The target was N-acetyl-alpha-D-glucosaminyl L-malate deacetylase 1, from the Terrabacteria group.

Target sequence: MGQPEPLTPLAEDWQRALAVVAHPDDLEFGAAAAVARWTGQGKQVVYCLLTSGEAGIDGMPPERSRVLREEEQRASAAVVGVDTVEFLGLPDGLLEYGVALRREIAAVVRRHRPDIVLTNNFRDTWDGAYALNQADHIACGRATLDAVRDAGNRWIFPEQLTDGVRPWSRVREVWAAGSPQARHGVDVTASFDRGVASLRAHGAYLSGLGDGGFDAEEFLEGLARPAGGRLGVRYGAAFEVFRIDLA

Starting minibinder: MKFKSRKEFLMFMFFFQVARESGDEELQKELSELFKKNPDALSELMRFYREHGGRDPRDVIKEFLKEYQ

The two are predicted to dock like this:
Amino acid sequence: MGQPEPLTPLAEDWQRALAVVAHPDDLEFGAAAAVARWTGQGKQVVYCLLTSGEAGIDGMPPERSRVLREEEQRASAAVVGVDTVEFLGLPDGLLEYGVALRREIAAVVRRHRPDIVLTNNFRDTWDGAYALNQADHIACGRATLDAVRDAGNRWIFPEQLTDGVRPWSRVREVWAAGSPQARHGVDVTASFDRGVASLRAHGAYLSGLGDGGFDAEEFLEGLARPAGGRLGVRYGAAFEVFRIDLA
Amino acid sequence: MKFKSRKEFLMFMFFFQVARESGDEELQKELSELFKKNPDALSELMRFYREHGGRDPRDVIKEFLKEYQ
């Protein structure tokens, strides 16, 4: 019987992170406790959501859902010490990987000048076999990886290089939360309760999940405890790491 | 595989992640094959898990797989 491979701790000698994810709540289902740890260390984390999740509540039209989910995302971010949340207004369910999406994300990277970029699992399946990942997640993470390199190249999307905006080539790594290929982790034992509170801030969304209630703490503990075991702590958050400066 | 609700999708992610992090490759395979072959298995595991709360999720999944057969 095999043991899961140990997780290597993520580096914490950086100051600024930008999270690029597809939908409201994407970070809260796995990474928000890590964000709370980092902001508690005095680091700055900015959230950029490509969509507002406006197609995600059955029985509520998108224009109403957009307003609600944006408000919940801002409240959730505040719980974990994030005071800057941008919504790019791209259509929920319809993200396409391509130059246009790379252009949008590169502009965000150039504006915020992060050391680290965060995203979510973008692999084709959740389980490595049968459960397909959502197309928006795949497009978002793949485009984020490319856009981080794009942002550092003065000849790519040069129309963005106005009004003091410069190429930004100092992103060291991209971290994908919850990836089946994760080999790194963060000790979130001290910040776990804030991660739970952050997920709970999506109140109307969670209420729409139906009968018997959704136990956010039980759910997050079930993910965090096994990752904690791989890291040698009580609760962990797991990430796949991509080095940006590869020869 | 098609999910009947978002809660069902979230609980699928939970059960799969618990199985993956356990390091038990056979458990992962059995769980995936069961869900692929039986459209009701996920909702039945959700019900079973709710009835057996407070236990280690890894043990609950293993017990369910033995009894479901």
């Amino acid at each position: 019987m095999g043991q899961p491979e140990p997780l290597t701790p993520l580096a914490e000698d950086w100051q600024r992170a930008l999270a690029v994810v597809a939908h409201p709540d994407d970070l809260e289902f796995g990474a928000a406790a890590a964000v709370a740890r980092w902001t508690g260390q005095g680091k700055q984390v900015v959230y950029c959501l490509l969509t507002s999740g406006e197609a995600g509540i059955d029985g509520m039209p998108p224009e109403r859902s957009r307003v609600l989910r944006e408000e919940e995302q801002r409240a959730s971010a505040a719980v974990v010490g994030v005071d800057t949340v941008e919504f790019l207004g791209l259509p929920d369910g319809l993200l396409e990987y391509g130059v246009a999406l790379r252009r949008e994300i590169a502009a965000v990277v150039r504006r915020h000048r992060p050391d680290i970029v965060l995203t979510n699992n973008f692999r084709d399946t959740w389980d490595g076999a049968y459960a397909l990942n959502q197309a928006d997640h795949i497009a978002c993470g793949r485009a984020t990886l490319d856009a981080v390199r794009d942002a550092g190249n003065r000849w790519i999307f040069p129309e963005q290089l106005t009004d003091g905006v410069r190429p930004w080539s100092r992103v060291r790594e991209v971290w994908a939360a919850g990836s089946p290929q994760a080999r790194h982790g963060v000790d979130v034992t001290a910040s776990f309760d804030r991660g739970v509170a952050s997920l709970r801030a999506h109140g109307a969304y969670l209420s729409g999940l139906g009968d018997g209630g959704f136990d956010a703490e039980e759910f997050l503990e079930g993910l965090a405890r096994p990752a904690g075991g791989r890291l040698g702590v009580r609760y962990g958050a797991a990430f796949e790491v991509f080095r940006i400066d590869l020869a | 595989m098609k999910f009947k609700s978002r809660k069902e999708f979230l609980m699928f992610m939970f059960f799969f992640q618990v199985a993956r992090e356990s390091g038990d490759e056979e458990l992962q395979k059995e769980l995936s094959e069961l869900f692929k072959k039986n459209p009701d298995a996920l909702s039945e595991l959700m019900r079973f898990y709710r009835e057996h709360g407070g236990r280690d999720p890894r043990d609950v999944i293993k017990e369910f797989l033995k009894e479901y057969q």

All structures and effects described here came from a prediction model rather than measurement, so real binding may differ.

## Design 1: F14I, Y49R

On binder helix 1, F14 lay against target F219, G222 and L223, while Y49 on helix 3 hydrogen-bonded to target E218. As a result of F14I and Y49R, predicted affinity fell. The model could not place this binder reliably, and the loss of either aromatic ring could have been responsible.

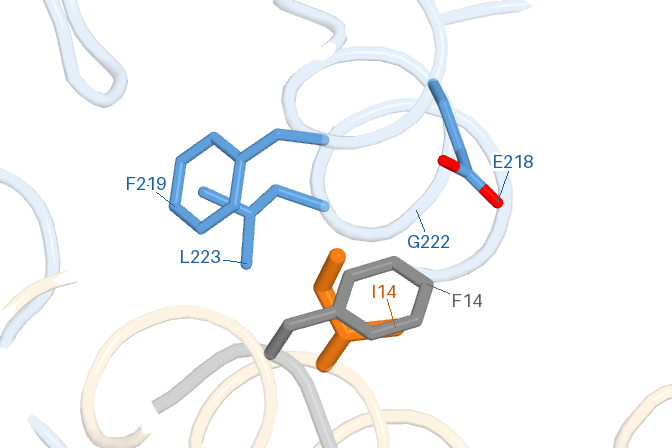
F14I beside target E218, F219, G222 and L223, with the old side chain gray, the new one orange and target residues blue. These views use one predicted model apiece and draw its polar contacts as dashes; the description keeps to bonds found in a majority of the models.

## Design 2: F14R, E21K, S22N

Along with F14, this design replaced binder E21, which formed a salt bridge with target R230, and S22, which grazed target G2 and P4. The modelled association was about as strong as in the parent sequence, which was kept. The binder shifted, with R14 pairing with target E218 and neither K21 nor N22 holding a contact. New backbone hydrogen bonds from binder M1 to target Y130 and L132 may have helped offset the losses.

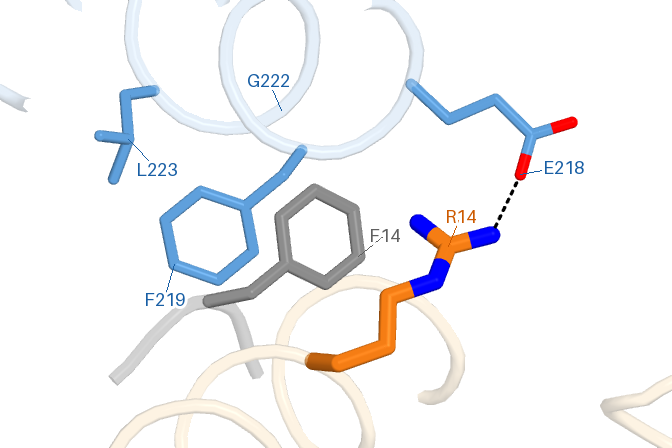
F14R with target E218, F219, G222 and L223.

## Design 3: M1Y, L10K

Binder M1 only brushed target Y130, whereas L10 on helix 1 sat against target F29 and L209. The predicted verdict on the pair was a loss. No dependable complex emerged. Burying a charged lysine among hydrophobic side chains seemed the likelier cause, though it was not tested alone.

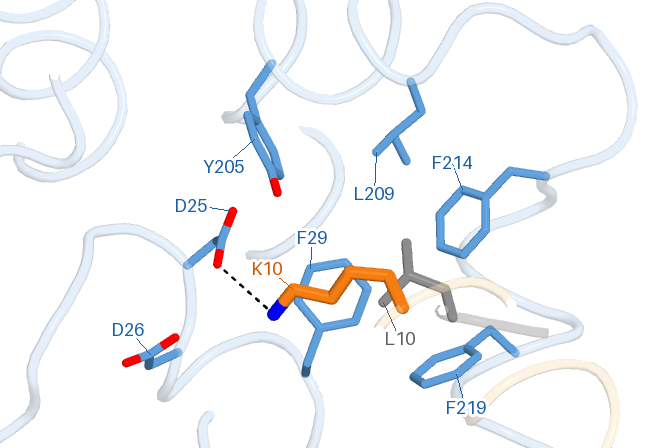
L10K with target residues including F29, L209 and F219.

## Design 4: F3W, K7I, L10V

Binder F3 had no lasting contact, K7 hydrogen-bonded to the target backbone at D211 and G213, and L10 touched target F29 and L209. By the model's reckoning, this variant was a weaker binder than the parent sequence. Its placement was uncertain. Isoleucine and valine both branch near the backbone and suit helices less well, which may have unsettled this end of helix 1.

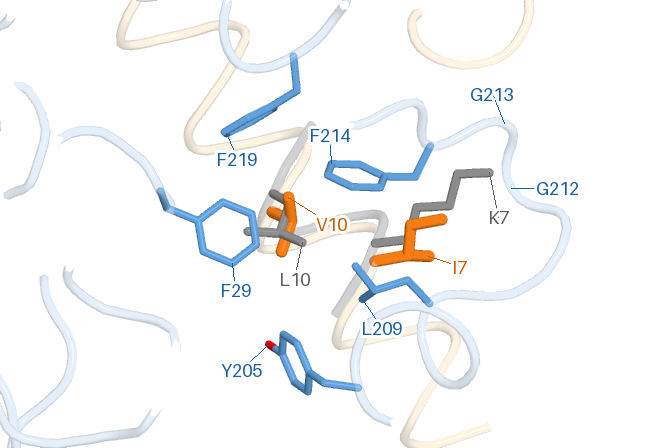
K7I and L10V near target F29, L209, G213 and F214.

## Design 5: F9L, E21Y

Binder F9 rested on target W126, and E21 met target P226 and R230. With F9L and E21Y, computed affinity held, and neither was adopted. L9 still reached W126, while Y21 kept the packing and hydrogen-bonded to the backbone of target S179. The salt bridge at binder position 21 therefore looked replaceable.

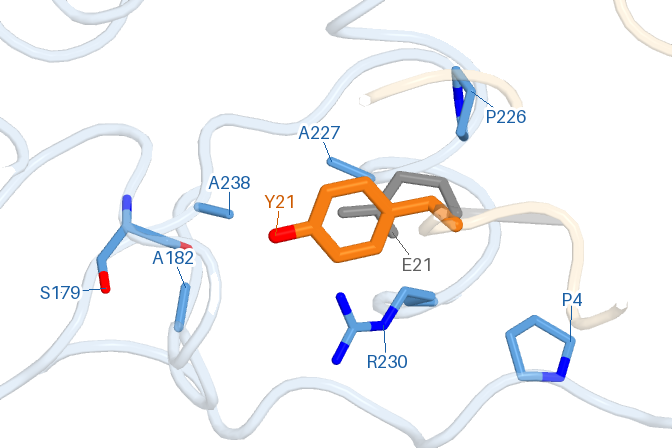
E21Y near target S179, P226, A227 and R230.

## Design 6: M11Y, R20N

On helix 1, binder M11 scarcely reached target F219, and R20 leaned on target P180. In this variant, the predicted interaction was stronger than in the parent sequence, and both changes were carried forward. Y11 packed against target F214 and F219, while N20 stayed against P180 and hydrogen-bonded to the backbone of target W126. Either the added aromatic packing or the short amide's hydrogen bond could have supplied the gain.

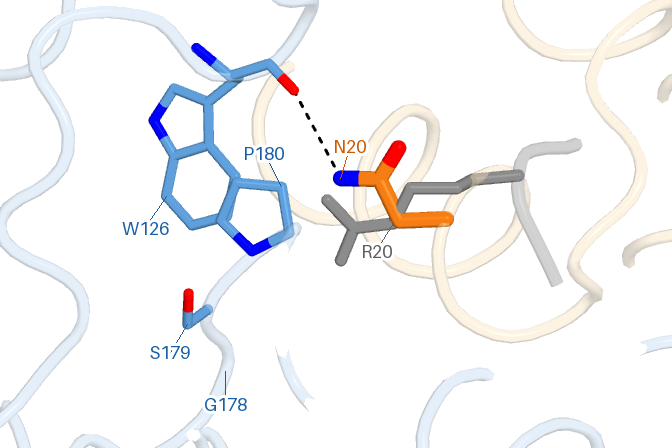
R20N with target W126, G178, S179 and P180.

## Design 7: S32K, R58Y

Binder S32 on helix 2 now hydrogen-bonded to target D127, and R58 on helix 4 skimmed target G2 and P4. The computed verdict was a large loss. The model found no convincing arrangement. Lysine might seem a natural partner for aspartate, but it may have been too long for the serine's space, and the tyrosine could also have been at fault.

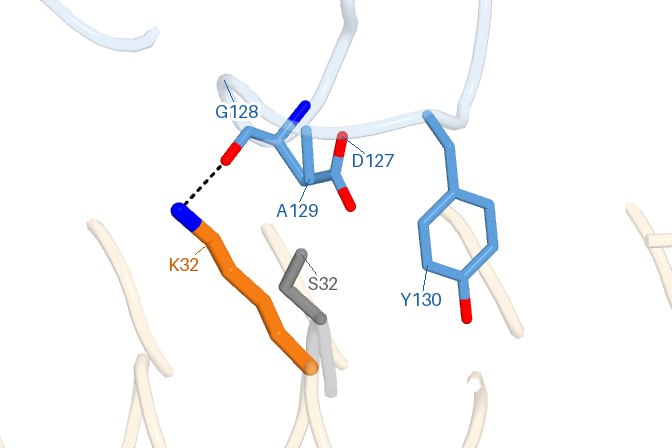
S32K with target D127, G128, A129 and Y130.

## Design 8: N20L, F35I, G53I

Binder N20 hydrogen-bonded to the backbone of target W126, while F35 and G53 made only glancing contact with target Y130 and E218, respectively. The model judged this variant a weaker binder than the parent sequence. It gave no trustworthy structure to explain why. Leucine's side chain cannot hydrogen-bond, and replacing a loop glycine can strain a fold, so there were at least two plausible causes.

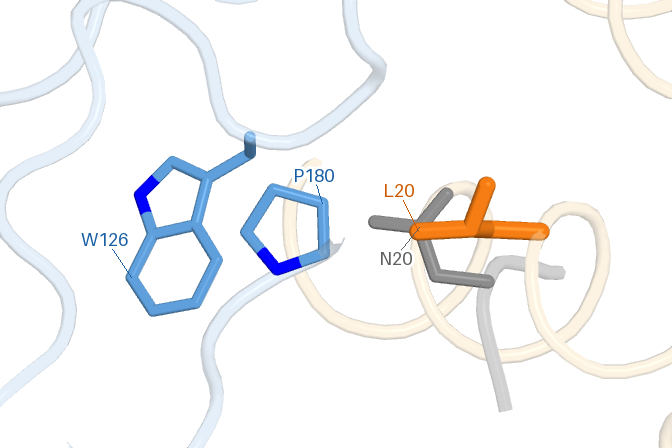
N20L with target W126 and P180.

## Design 9: Y11W, M13F

Binder Y11 lay on target F214 and F219, and M13 on target W126. After both changes, expected affinity stayed about level, and the parent sequence was retained. W11 largely withdrew from the target, whereas F13 reached target F29, W126 and F219. Packing gained at one position may have cancelled packing lost at the other.

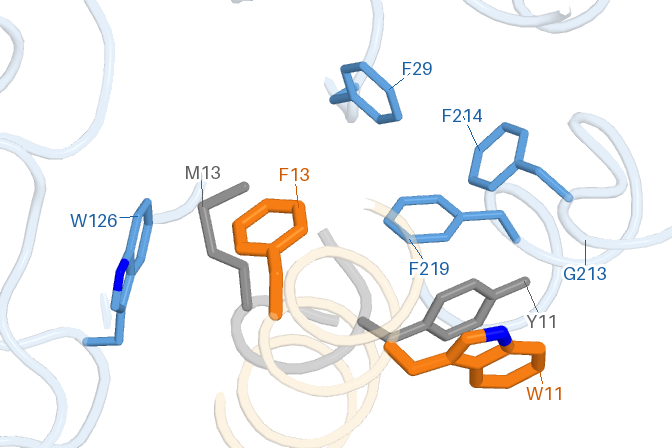
M13F and Y11W with target F29, W126, G213, F214 and F219.

## Design 10: F9L, E21D, R58E

In the parent sequence, F9 touched target Q134, E21 paired with target R230, and R58 hardly engaged the target. The variant's modelled hold was about as strong as before, and it was set aside. D21 preserved the salt bridge, while L9 and E58 made no consistent contacts, suggesting that F9 and R58 contributed little at this stage.

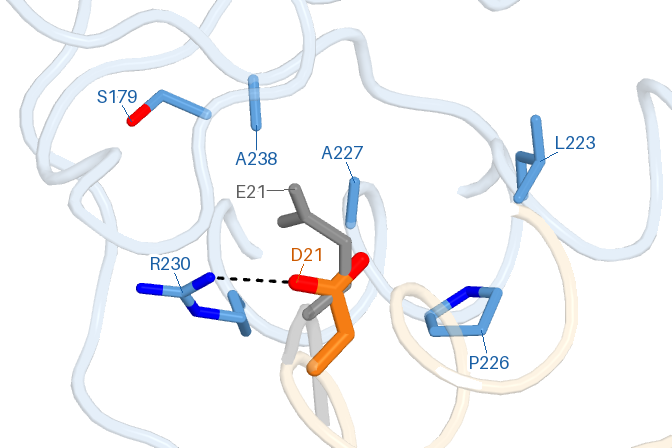
E21D near target L223, P226, A227 and R230.

## Design 11: F14M, Q17M, E21M

These changes ran along one face of helix 1, where F14 met target F219, G222 and L223, Q17 met L223, and E21 paired with target R230. The predicted verdict was a large gain, and all three entered the parent sequence.

M14 kept the phenylalanine's partners, M17 spanned target W126, G178 and L223, and M21 covered target L223, P226 and A227. Binder R6 and K7 also gained backbone hydrogen bonds to target L209. Flexible, nonpolar methionines probably fitted this largely hydrophobic surface better than glutamine and glutamate had, although no single change could be credited.

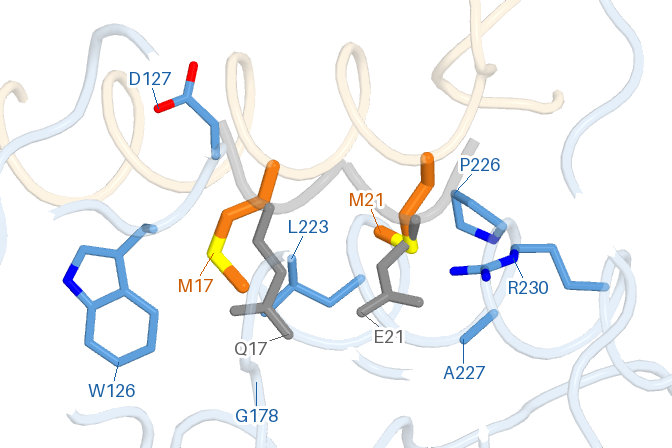
E21M and Q17M near target W126, G178, L223, P226 and A227.

## Design 12: M21V, D24F

Binder M21 covered target L223, P226 and A227, and loop residue D24 just reached target M1. According to the model, this variant bound far more weakly than the parent sequence. V21 touched only target R230, F24 settled against target M1, and binder N20 and Y49 lost hydrogen bonds to the target backbone. Valine was plausibly too short for the methionine's patch and, unlike glutamate or aspartate, offered no salt bridge instead. D24F may have added to the cost.

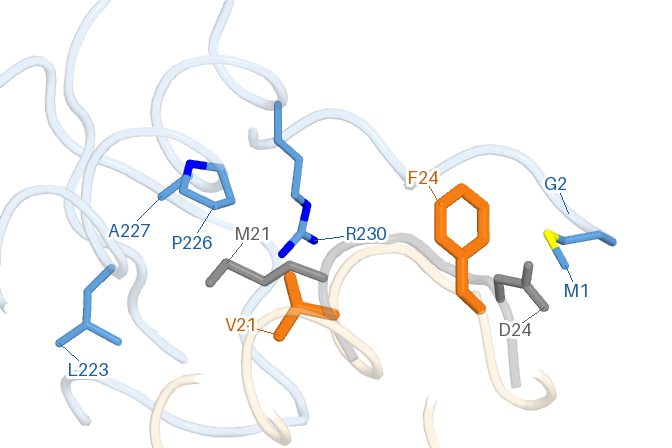
M21V and D24F near target M1, L223, P226, A227 and R230.

## Design 13: Q28K, P57A

Binder Q28 on helix 2 hydrogen-bonded to target D127 and touched Y130, while P57 on helix 4 sat against target G222, R225 and P226. As a result of Q28K and P57A, predicted affinity rose, and both were kept. K28 retained the hydrogen bond to D127's backbone and lay along D127 and Y130. A57 made little contact, but binder D56 now packed against target R225 and P226. A positive charge near D127 could have helped, as could a closer fit of the loop before helix 4.

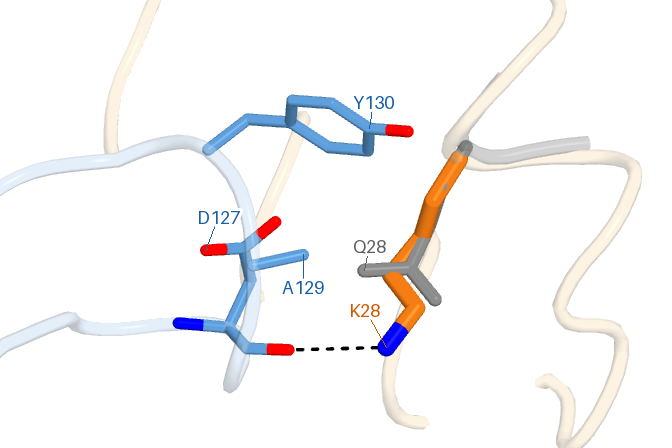
Q28K with target D127, A129 and Y130.

## Design 14: K28L, R58I

Binder K28 engaged target D127 and Y130, and R58 now rested on target P226. In this variant, computed binding was about as strong as in the parent sequence, which stayed in place. L28 still touched D127, without the hydrogen bond, and I58 still touched P226. Neither positive charge appeared essential, which cautioned against crediting the previous gain to lysine's charge.

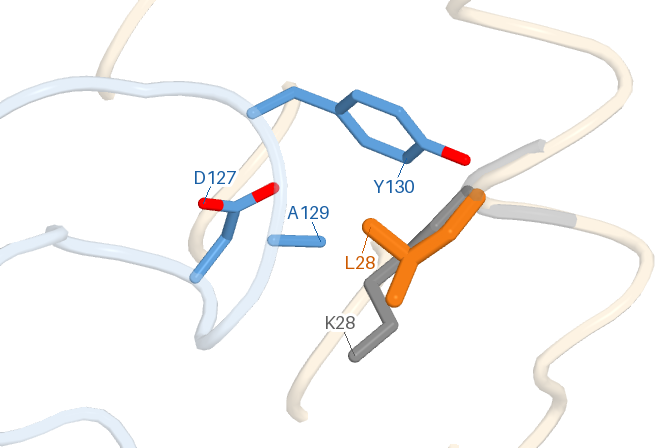
K28L with target D127, A129 and Y130.

## Design 15: R6K, S32A

Binder R6 hydrogen-bonded to target Y205 and the backbone of L209, while S32 by now only leaned on target Y130. The model's verdict was neutral, so neither change was kept. K6 stayed against L209 and found the backbone of target G56, and A32 still met Y130. Both replacements were probably similar enough to fill the same roles.

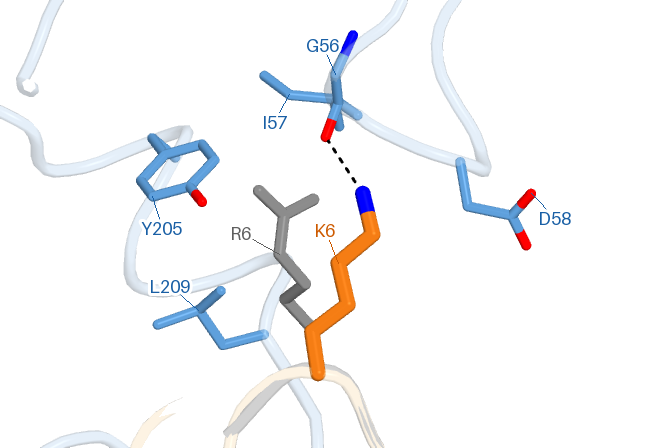
R6K near target G56, Y205 and L209.

## Design 16: V18I, M46R

Binder V18 on helix 1 touched target P226, and M46 on helix 3 had no stable target partner. The model rated this variant a far weaker binder than the parent sequence. I18 still met P226 and R46 gained a salt bridge to target E218, but binder M21 lost target L223 and A227, and R6 lost its hydrogen bond to target Y205. Extra bulk at either changed position may have nudged helix 1 out of place, outweighing the new charge pair.

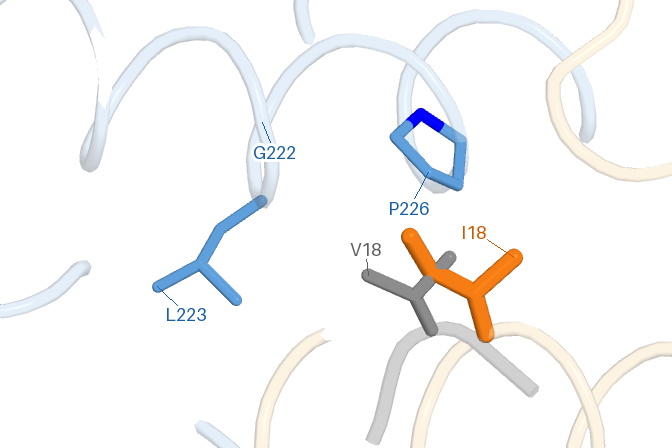
V18I with target G222, L223 and P226.

## Design 17: K7A, D24Q

Binder K7 lay against target L209 and F214 and hydrogen-bonded to the backbone of L209, D211 and G213. Binder D24 had no regular contact. Following these changes, predicted affinity held, leaving the parent sequence unchanged. A7 lost those hydrogen bonds but packed against target G212 and F214, and Q24 reached target M1. New contacts from binder L10 to target F214 and from Y11 to target D215 may have compensated.

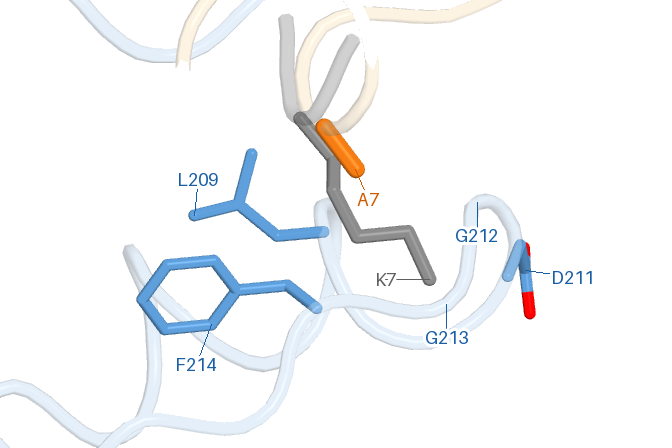
K7A with target L209, D211, G212, G213 and F214.

## Design 18: K7A, V18I, K37R

Binder K7 held the target loop from L209 to F214, V18 touched target P226, and K37 had no persistent contact. In this variant, the expected interaction was weaker than in the parent sequence. A7 kept contact with L209 and F214, and R37 stayed unengaged. I18 moved onto target G222, which binder M14 no longer touched. Since K7A had been tolerated in design 17 and both V18I variants had fared worse, isoleucine was the main suspect, though it was never isolated.

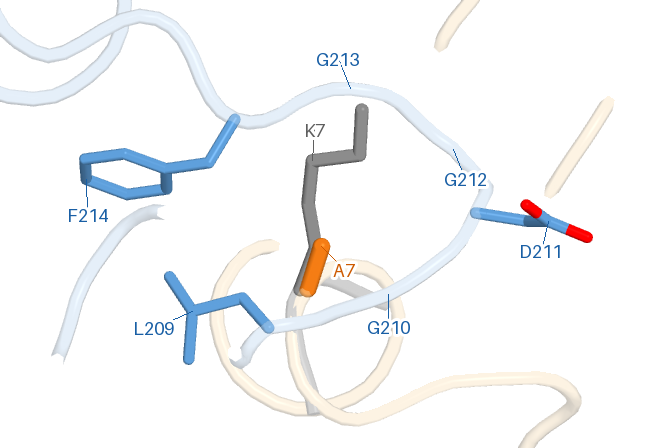
K7A with the target loop from L209 to F214.

## What the predictions favored

The best design overall was design 13, which carried M11Y, F14M, Q17M, R20N, E21M, Q28K and P57A and was predicted to bind far better than the start.

Final sequence: MKFKSRKEFLYFMMFFMVANMSGDEELKKELSELFKKNPDALSELMRFYREHGGRDARDVIKEFLKEYQ

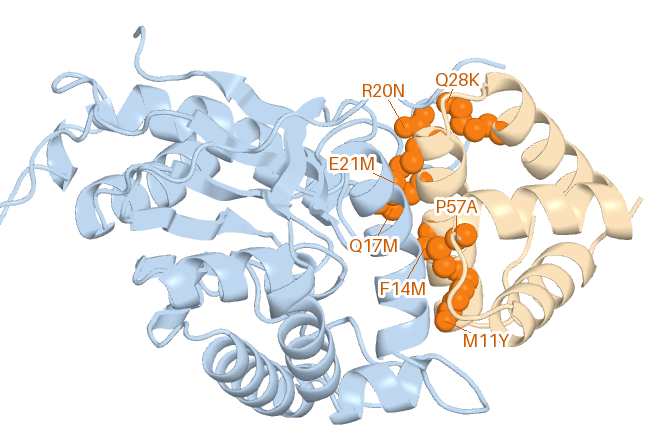
The final complex, with the target pale blue, the binder pale orange and side chains that differ from the start as orange spheres.

The predictions favored a long hydrophobic face on binder helix 1. That meant leucine at position 10 against target F29, L209 and F219, tyrosine at 11 against target F214 and F219, and methionine or phenylalanine at 13 against target W126. Flexible nonpolar side chains at 14, 17 and 21 around target L223 together gave the largest step, while a compact valine at 18 seemed to suit target P226.

Polar contacts edged this face. Binder R6 and K7 met the target's Y205 to F214 stretch, N20 hydrogen-bonded to target backbone, K28 lay by target D127, and Y49 and R50 engaged target E218. Binder positions 6, 7, 28 and 58 tolerated some substitution, and a small serine or alanine served at 32.

The predictions disfavored designs with lysine or valine at binder position 10, isoleucine at 14 or 18, leucine at 20, valine at 21, or lysine at 32, although each came with other changes. On the whole, they favored preserving the packing of helix 1 over adding salt bridges around it.